Side-chain swaps in a minibinder against a hemerythrin-like protein

The binder covered a mostly helical surface of a hemerythrin-like domain-containing protein from Rhodospirillales, where nonpolar and charged side chains lay beside the loop at the start of the target chain.

Target sequence: MRLRWTDSMILGIPELDEAHRLLFMRLDAVAAAVEARLLEAAQIAFAEFEEANEQHFQFEEALFLKASSHEDDRHRATHSETRRIANNLKEAICDKGDFTAASKILGFLIPDLIIHLHQADATLARALQNSSVSA

Starting minibinder, 69 residues: SLRRRVAELAREYGLSDSAKRYIIRILEAAGPEAGEYKLDTFIKMFKEDPEAREDFLDVLKDFAEAEEQ

Predicted starting complex, target first:
């Protein structure tokens, strides 16, 4: 099971698109290492994914603060849930070395990330309005 | 309910039973409130972005095939 980046995932915001592409690449590396049952590689790949994921969430949350919107609370809630799933994956890889569990958790995390990419559309549109509109 | 809303979406877009089951599993794992928010986003994507719709269906097909093995 591998993550594939496609043109439909491009939102047209270079910094965000680059962050999403990096996030997909890092998660794909985790999936590849888990599939190959390479523990050290999986642990290294997960650490790089976790860093990229947190940087990405912080970037989106900063954009949403500029938008000053109630959607910020709902968006942050989805980040909290993705972090929970990612923490379960961390336990499977780093604490237990359980590749069967890691593979199953990836089966939830990968589709969740794709849905999350599309949730960012509303946040990005609002942030762009605030950034590009002169008072 | 989530299950009813997903069933309606599956009927409208001709989703397979395996794709429907996977969508329900993803949304229910998120919990009731977050699951409804994710479903709202998913429905919007399906209606407004045919390319994203097809890419997501390809992803669901991959997961359904993996589970059957």
């Amino acid at each position: 099971m591998r993550l594939r980046w496609t043109d439909s995932m491009i939102l047209g915001i270079p910094e965000l698109d680059e962050a999403h592409r990096l996030l997909f690449m890092r998660l794909d590396a985790v999936a590849a290492a888990v599939e190959a049952r390479l523990l050290e590689a999986a642990q290294i790949a997960f650490a790089e994914f976790e860093e990229a994921n947190e940087q990405h969430f912080q970037f989106e949350e900063a954009l949403f603060l500029k938008a000053s919107s109630h959607e910020d609370d709902r968006h942050r809630a989805t980040h909290s849930e993705t972090r929970r799933i990612a923490n379960n994956l961390k336990e499977a890889i780093c604490d237990k070395g359980d590749f069967t569990a890691a593979s199953k958790i990836l089966g939830f995390l990968i589709p969740d990330l794709i849905i999350h990419l599309h949730q960012a559309d509303a946040t990005l549109a609002r942030a762009l309005q605030n950034s590009s509109v002169s008072a | 309910s989530l299950r009813r809303r997903v069933a309606e979406l599956a009927r409208e877009y001709g989703l397979s039973d395996s794709a429907k089951r996977y969508i329900i599993r993803i949304l229910e794992a998120a919990g009731p409130e977050a699951g409804e928010y994710k479903l709202d986003t998913f429905i919007k994507m399906f209606k407004e972005d045919p390319e994203a719709r097809e890419d997501f269906l390809d992803v669901l097909k991959d997961f359904a095939e993996a589970e059957e093995q």

Every gain, loss and tie described here, like every structure, was computed rather than measured. Each mutant was made from the best design so far and compared with it, and swaps were carried forward only where stated.

K38R+E51T exchanged one positive side chain for another in the binder's helix 3 and removed a negative charge from helix 4. The starting design had no reliable placement on the target, so neither old residue had known contacts. The mutant scored below the start. It could not be placed reliably either, which left the drop unexplained.

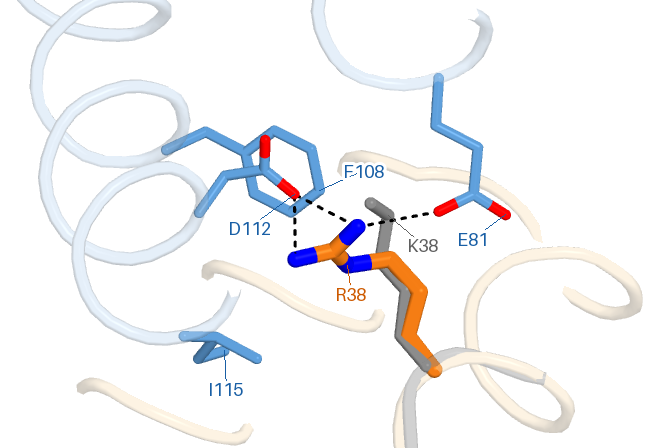
K38R near target Glu81, Phe108, Asp112 and Ile115, with the old binder overlaid on the new pose, the old side chain gray, the new one orange and target residues blue. Throughout, dashed lines are the polar contacts of just the one model drawn; the text follows the consensus of the predictions, so the two can differ.

D62Y put an aromatic ring in place of a helix 4 aspartate, whose partners were likewise unknown. The mutant scored about level with the start, and its position on the target remained uncertain.

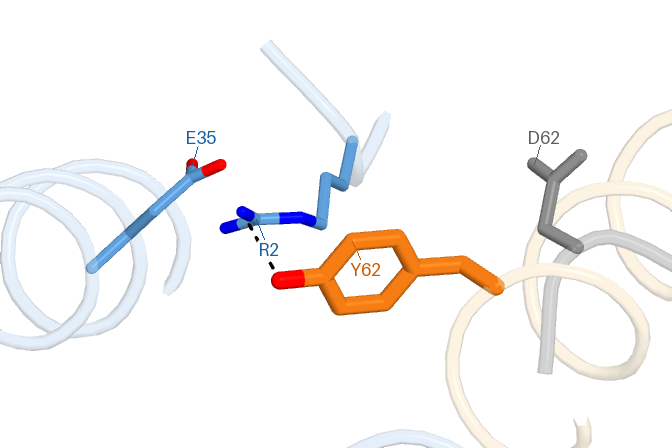
D62Y beside target Arg2 and Glu35.

A34L enlarged an alanine in helix 3, again with no contacts to go on. This mutant was a better predicted binder and became the best design so far. It took up a definite position, with Leu34 against target Ala77. The longer nonpolar side chain probably reached surface that a methyl group could not, helping to seat the helix.

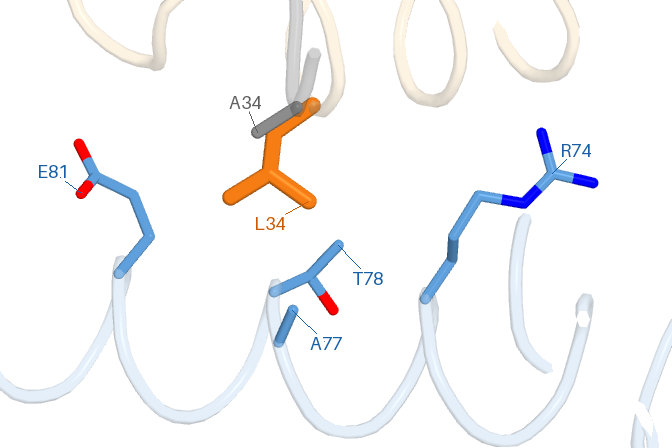
A34L with target Arg74, Ala77, Thr78 and Glu81.

D55Q+D62Y replaced two acidic residues in helix 4. Asp55 had touched and hydrogen-bonded to target Thr6, and Asp62 had rested on target Met1. The pair was expected to enhance affinity greatly, and both swaps were kept. Gln55 lay against target Arg4 and hydrogen-bonded to its backbone, while Tyr62 stayed on Met1. Binder Asp49 gained hydrogen bonds to target Ser8 and His118, and binder Ala30 met target Glu81. The longer side chains may have fitted the target's opening loop better. D62Y had been neutral alone, but in a binder with no settled position, so the credit could not be divided.

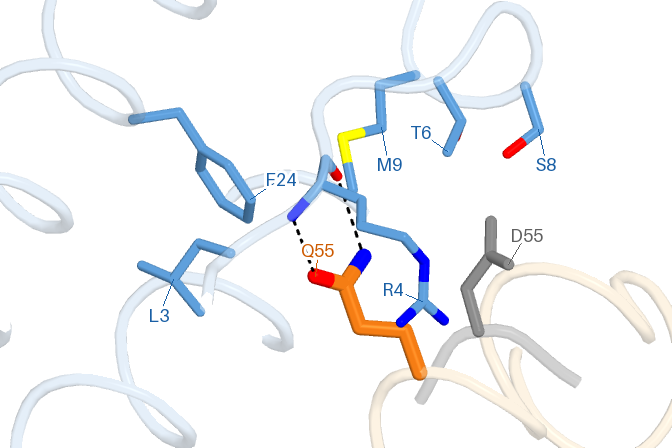
D55Q near target Leu3, Arg4, Thr6 and Ser8.

A29R+F42L changed Ala29 in helix 2, which touched target Phe108, and Phe42 in helix 3, which touched target Ile115. Predicted to bind much more tightly, this mutant became the best design so far. Both new residues kept those partners. Binder Arg25 now reached target Phe108 and binder Leu60 reached target Pro111, although binder Asp58 lost a salt bridge to target Arg4, and Arg29 sat near the similarly charged target Arg84. A smaller residue at 42 may have let the helices settle, or arginine's long stem may have covered Phe108 better; neither swap was tried alone.

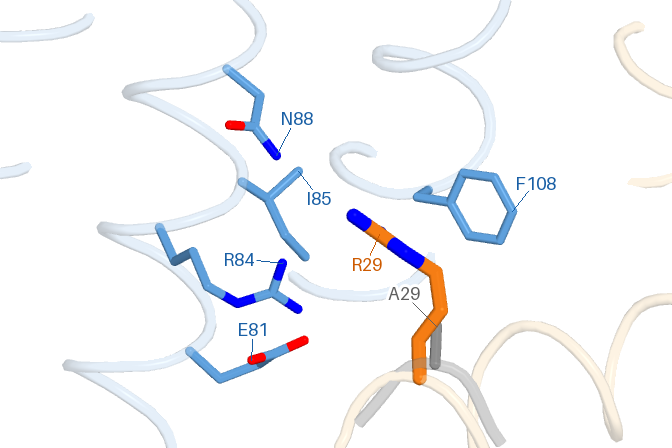
A29R with target Glu81, Arg84, Ile85 and Phe108.

Y37K+F63E put charges in place of two aromatic residues. Tyr37 in helix 3 had lain against target Arg74, Thr78 and Gln119, and Phe63 in helix 4 against target Met1, Ser103, Leu106, Gly107 and Ile110. The mutant scored far below the best design so far. Of those partners, Lys37 kept only Arg74 and Glu63 only Gly107, and binder Thr41 lost its hydrogen bond to target Gln119. A carboxylate probably suited the largely nonpolar hollow poorly, and lysine beside arginine may have added to the cost.

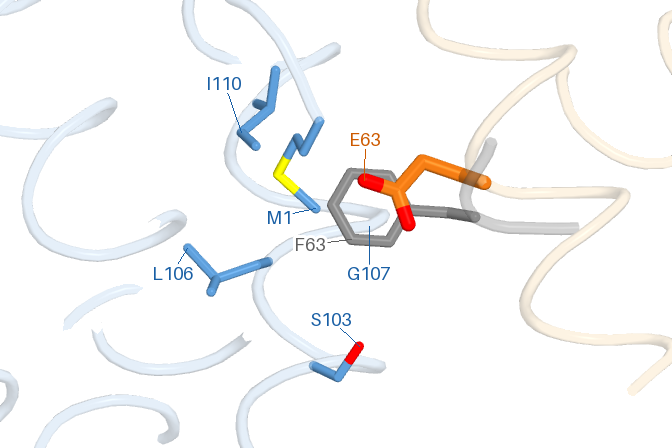
F63E with target Met1, Ser103, Leu106, Gly107 and Ile110.

In L42E+F56A, the binder gave up Leu42, which touched target Ile115, and Phe56 in helix 4, which covered target Pro111, Ile114 and Ile115. Predicted binding was much weaker. The mutant could no longer be placed with confidence, plausibly because a charge had entered a hydrophobic contact just as a large ring left it.

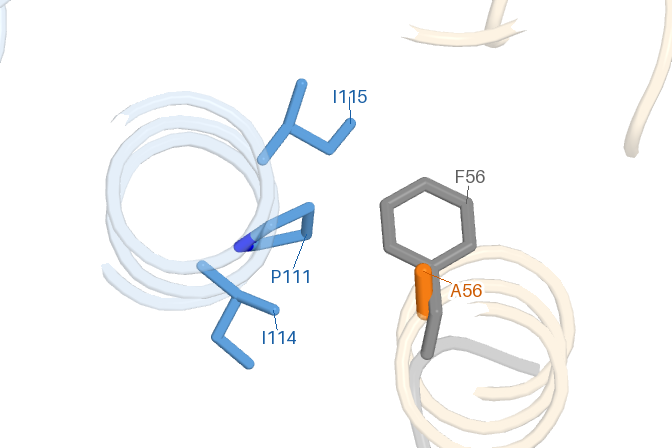
The F56A swap of L42E+F56A, with target Pro111, Ile114 and Ile115.

F56A alone removed the same ring from target Pro111, Ile114 and Ile115 while leaving binder Leu42 intact. It too was expected to reduce affinity sharply. Ala56 made no consistent contact with the target, and binder Leu60 came away from Pro111. Losing the ring was thus enough for a large drop, probably because alanine left this nonpolar patch uncovered.

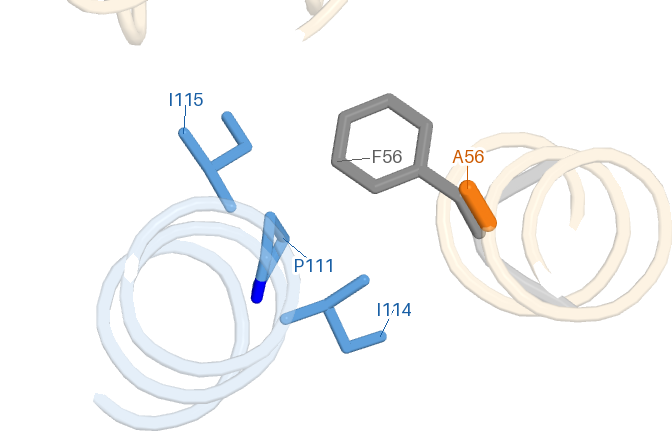
F56A on its own, with target Pro111, Ile114 and Ile115.

K38A+F63I shortened Lys38, which formed a salt bridge with target Asp112 and touched Ile115, and replaced the Phe63 ring in the hollow around target Gly107. The result was a far poorer predicted binder. The binder shifted, bringing Ala38 against target His118 and Gln119, and Ile63 against target Gly107 and Phe108. Binder Tyr22 moved its hydrogen bond from the backbone of Gly107 to that of Phe108, while binder Arg25 left Phe108 and approached the positive target Arg84. Keeping position 63 hydrophobic was apparently not enough to hold the arrangement, at least without the salt bridge.

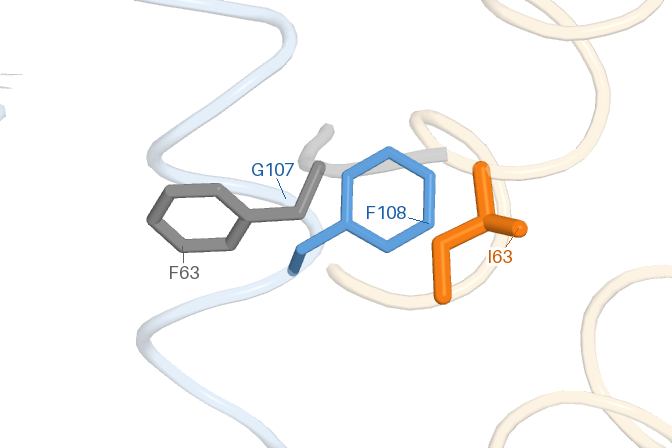
F63I near target Gly107 and Phe108, with the old binder overlaid on the new pose.

Y37K+V59E altered Tyr37, the partner of target Arg74, Thr78 and Gln119, and Val59 in helix 4, which sat on target Ile110 and Pro111. This mutant was predicted to bind far more weakly. Lys37 touched Gln119 but brought its positive charge close to Arg74, and Glu59 retained only Ile110. Charge repulsion and the cost of stripping water from a carboxylate could each have contributed.

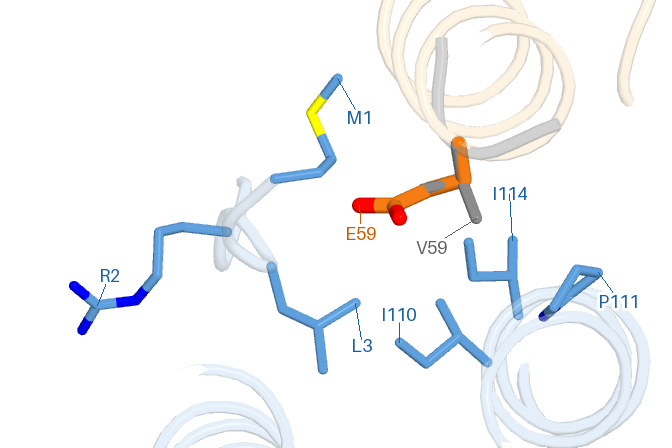
V59E with target Met1, Leu3, Ile110, Pro111 and Ile114.

M45R+V59L changed Met45 in helix 3, which lay on target Ile114 and His118, and enlarged Val59 over target Ile110 and Pro111. It scored far below the best design so far. Leu59 kept the valine's partners, while Arg45 hydrogen-bonded to His118 but left Ile114. Binder Asp49 lost its hydrogen bonds to target Ser8 and His118, and binder Gln55 replaced binder Glu51 against target Thr6. Arginine may have disturbed this polar network, though crowding by leucine could not be excluded.

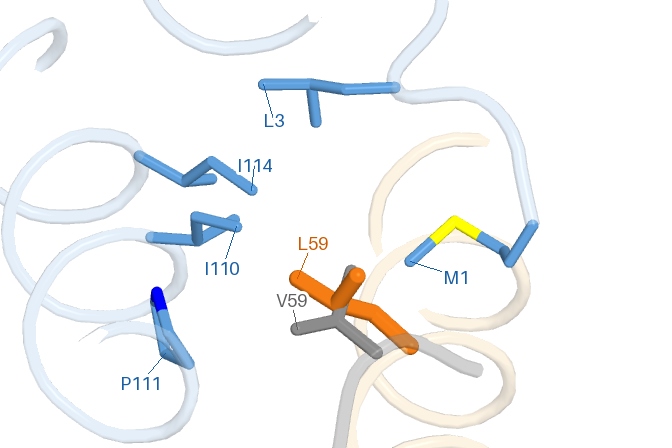
V59L with target Met1, Leu3, Ile110, Pro111 and Ile114.

I26N placed an amide in helix 2 where isoleucine had contacted target Phe108 and Pro111. The swap was expected to reduce affinity. Asn26 still touched Phe108 but no longer Pro111, suggesting that these two rings were better matched by a branched hydrocarbon than by a polar group of similar size.

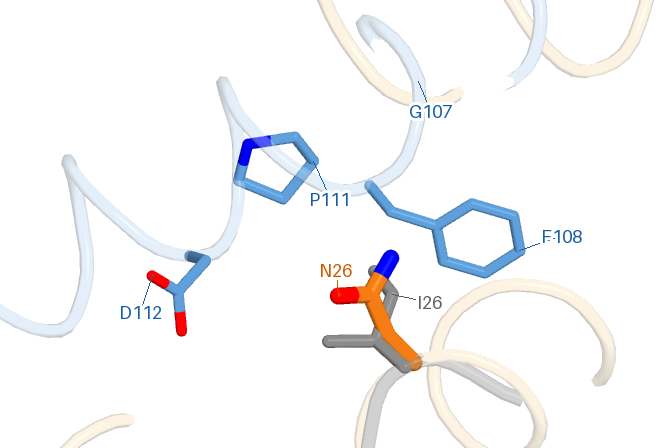
I26N beside target Gly107, Phe108, Pro111 and Asp112.

M45I+Y62E replaced the methionine on target Ile114 and His118, along with Tyr62, which by now both touched target Met1 and hydrogen-bonded to target Glu35. The mutant was a poorer predicted binder. Ile45 reached only His118, and Glu62 stayed on Met1 with its negative charge near Glu35. Binder Asp58 regained its salt bridge to target Arg4, while binder Leu60 lost target Pro111. Shorter reach at 45 and repulsion at 62 were both plausible causes.

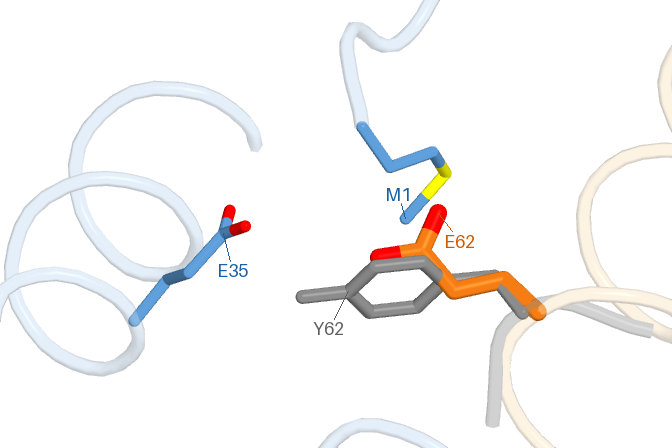
Y62E beside target Met1 and Glu35.

M45G+F56Y removed the side chain lying on target Ile114 and His118 and added a hydroxyl to the ring over target Pro111, Ile114 and Ile115. A large loss of affinity was predicted. Tyr56 kept the phenylalanine's partners, whereas Gly45 only grazed target Gln119. Binder Arg25 left target Phe108, and binder Thr41 lost its hydrogen bond to Gln119. Glycine probably cost both packing and helix stability, but burying the new hydroxyl may also have hurt.

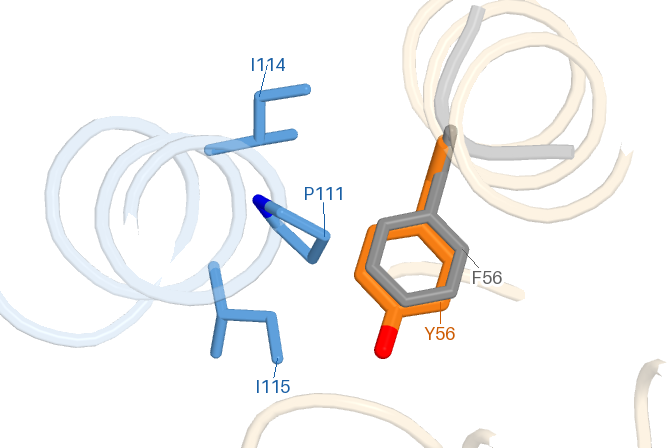
F56Y with target Pro111, Ile114 and Ile115.

Y37D+F63S put small polar residues where Tyr37 had met target Arg74, Thr78 and Gln119 and Phe63 had filled the hollow around target Gly107. It scored below the best design so far. Asp37 formed a salt bridge with Arg74, and Ser63 hydrogen-bonded to the Gly107 backbone but lost the ring's other partners. Binder Ala66 reached target Ser103, while binder Tyr22 and Thr41 lost their hydrogen bonds and binder Met45 left target Ile114. The new polar contacts may explain why the drop was smaller than with Y37K+F63E.

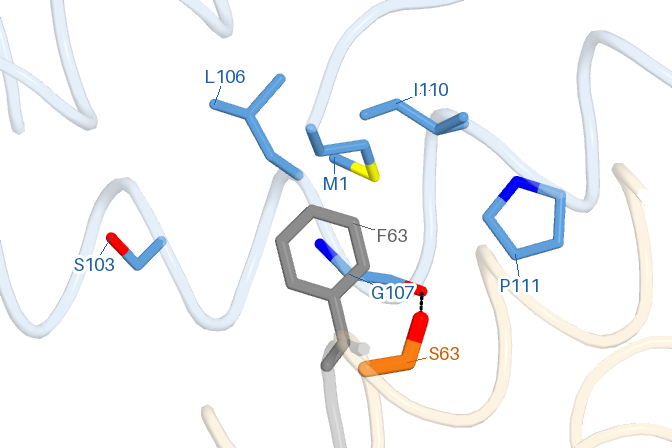
F63S with target Met1, Ser103, Leu106, Gly107 and Ile110.

Y22M+Y62E exchanged two tyrosines: Tyr22 in helix 2, hydrogen-bonded to the backbone of target Gly107, and Tyr62, which engaged target Met1 and Glu35. The mutant was predicted to bind more weakly. Met22, lacking a hydroxyl, merely brushed Gly107. Glu62 found a salt bridge with target Arg2 but remained close to Glu35, and that new pairing apparently did not make up for what the tyrosines had supplied.

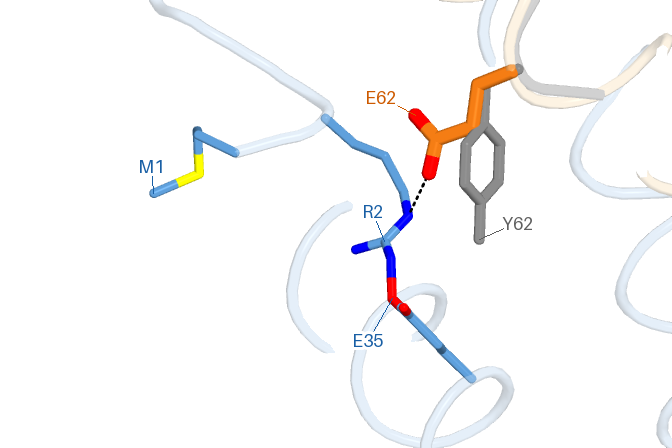
Y62E with target Met1, Arg2 and Glu35.

R29V+Y37W replaced the arginine lying on target Phe108 near Arg84 and enlarged the ring against target Arg74, Thr78 and Gln119. Predicted affinity was essentially unchanged, and the swaps were not kept. Trp37 held the tyrosine's partners and added target His75, while Val29 made only glancing contact with target Glu81 and Phe108. Binder Lys38 gained a salt bridge to Glu81, and binder Met45 lost target Ile114. Either both swaps were tolerated or their effects cancelled.

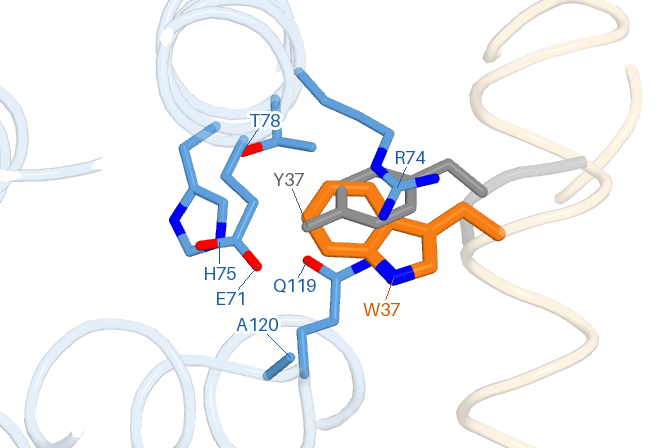
Y37W with target Arg74, His75, Thr78 and Gln119.

K38Y+F63T changed the lysine that paired with target Asp112 and touched Ile115, together with the phenylalanine in the hollow around target Gly107. This was a much poorer predicted binder. Tyr38 hydrogen-bonded to Asp112 and lay against target Thr78, Ile115 and Gln119, but Thr63 touched only Gly107, and binder Glu51 left target Thr6. The emptied hollow was a likely cause, possibly compounded by the missing salt bridge.

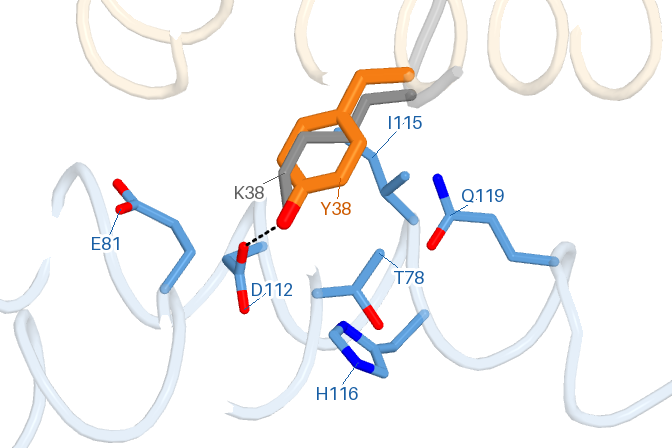
K38Y with target Thr78, Asp112, Ile115 and Gln119.

The best design overall carried A29R+A34L+F42L+D55Q+D62Y. It scored far above the start and had a confidently modelled interface.

Its sequence: SLRRRVAELAREYGLSDSAKRYIIRILERAGPELGEYKLDTLIKMFKEDPEAREQFLDVLKYFAEAEEQ

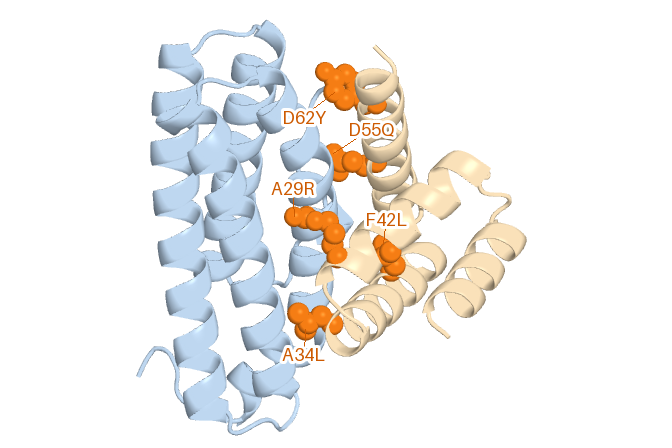
The whole final complex, with the target pale blue, the binder pale orange and side chains that differ from the start as orange spheres.

The predictions favored a binder that laid nonpolar side chains along the target helix from Leu106 to Ile115. The clearest cases, each tested alone, were binder Phe56 over target Pro111, Ile114 and Ile115, and binder Ile26 on target Phe108 and Pro111. A single swap also supported binder Leu34, off to the side at target Ala77. Binder Phe63, Leu42, Met45 and Val59 completed the hydrophobic face. Every mutant that replaced one of them scored lower, though always with a second swap present.

Around that face, and on the evidence of paired swaps, the predictions favored tyrosine or tryptophan at binder position 37 against target Arg74 and Thr78, and lysine at 38 opposite target Asp112. They also favored hydrogen-bond donors on the binder: Tyr22 and Gln55 for the target backbone at Gly107 and Arg4, and Tyr62 for target Glu35. They argued against shrinking the rings at binder positions 56 and 63, putting charged or polar groups on the hydrophobic face, and placing a positive charge at 37 or a negative one at 62, where new polar contacts elsewhere in the mutant or at the same site never offset the predicted loss.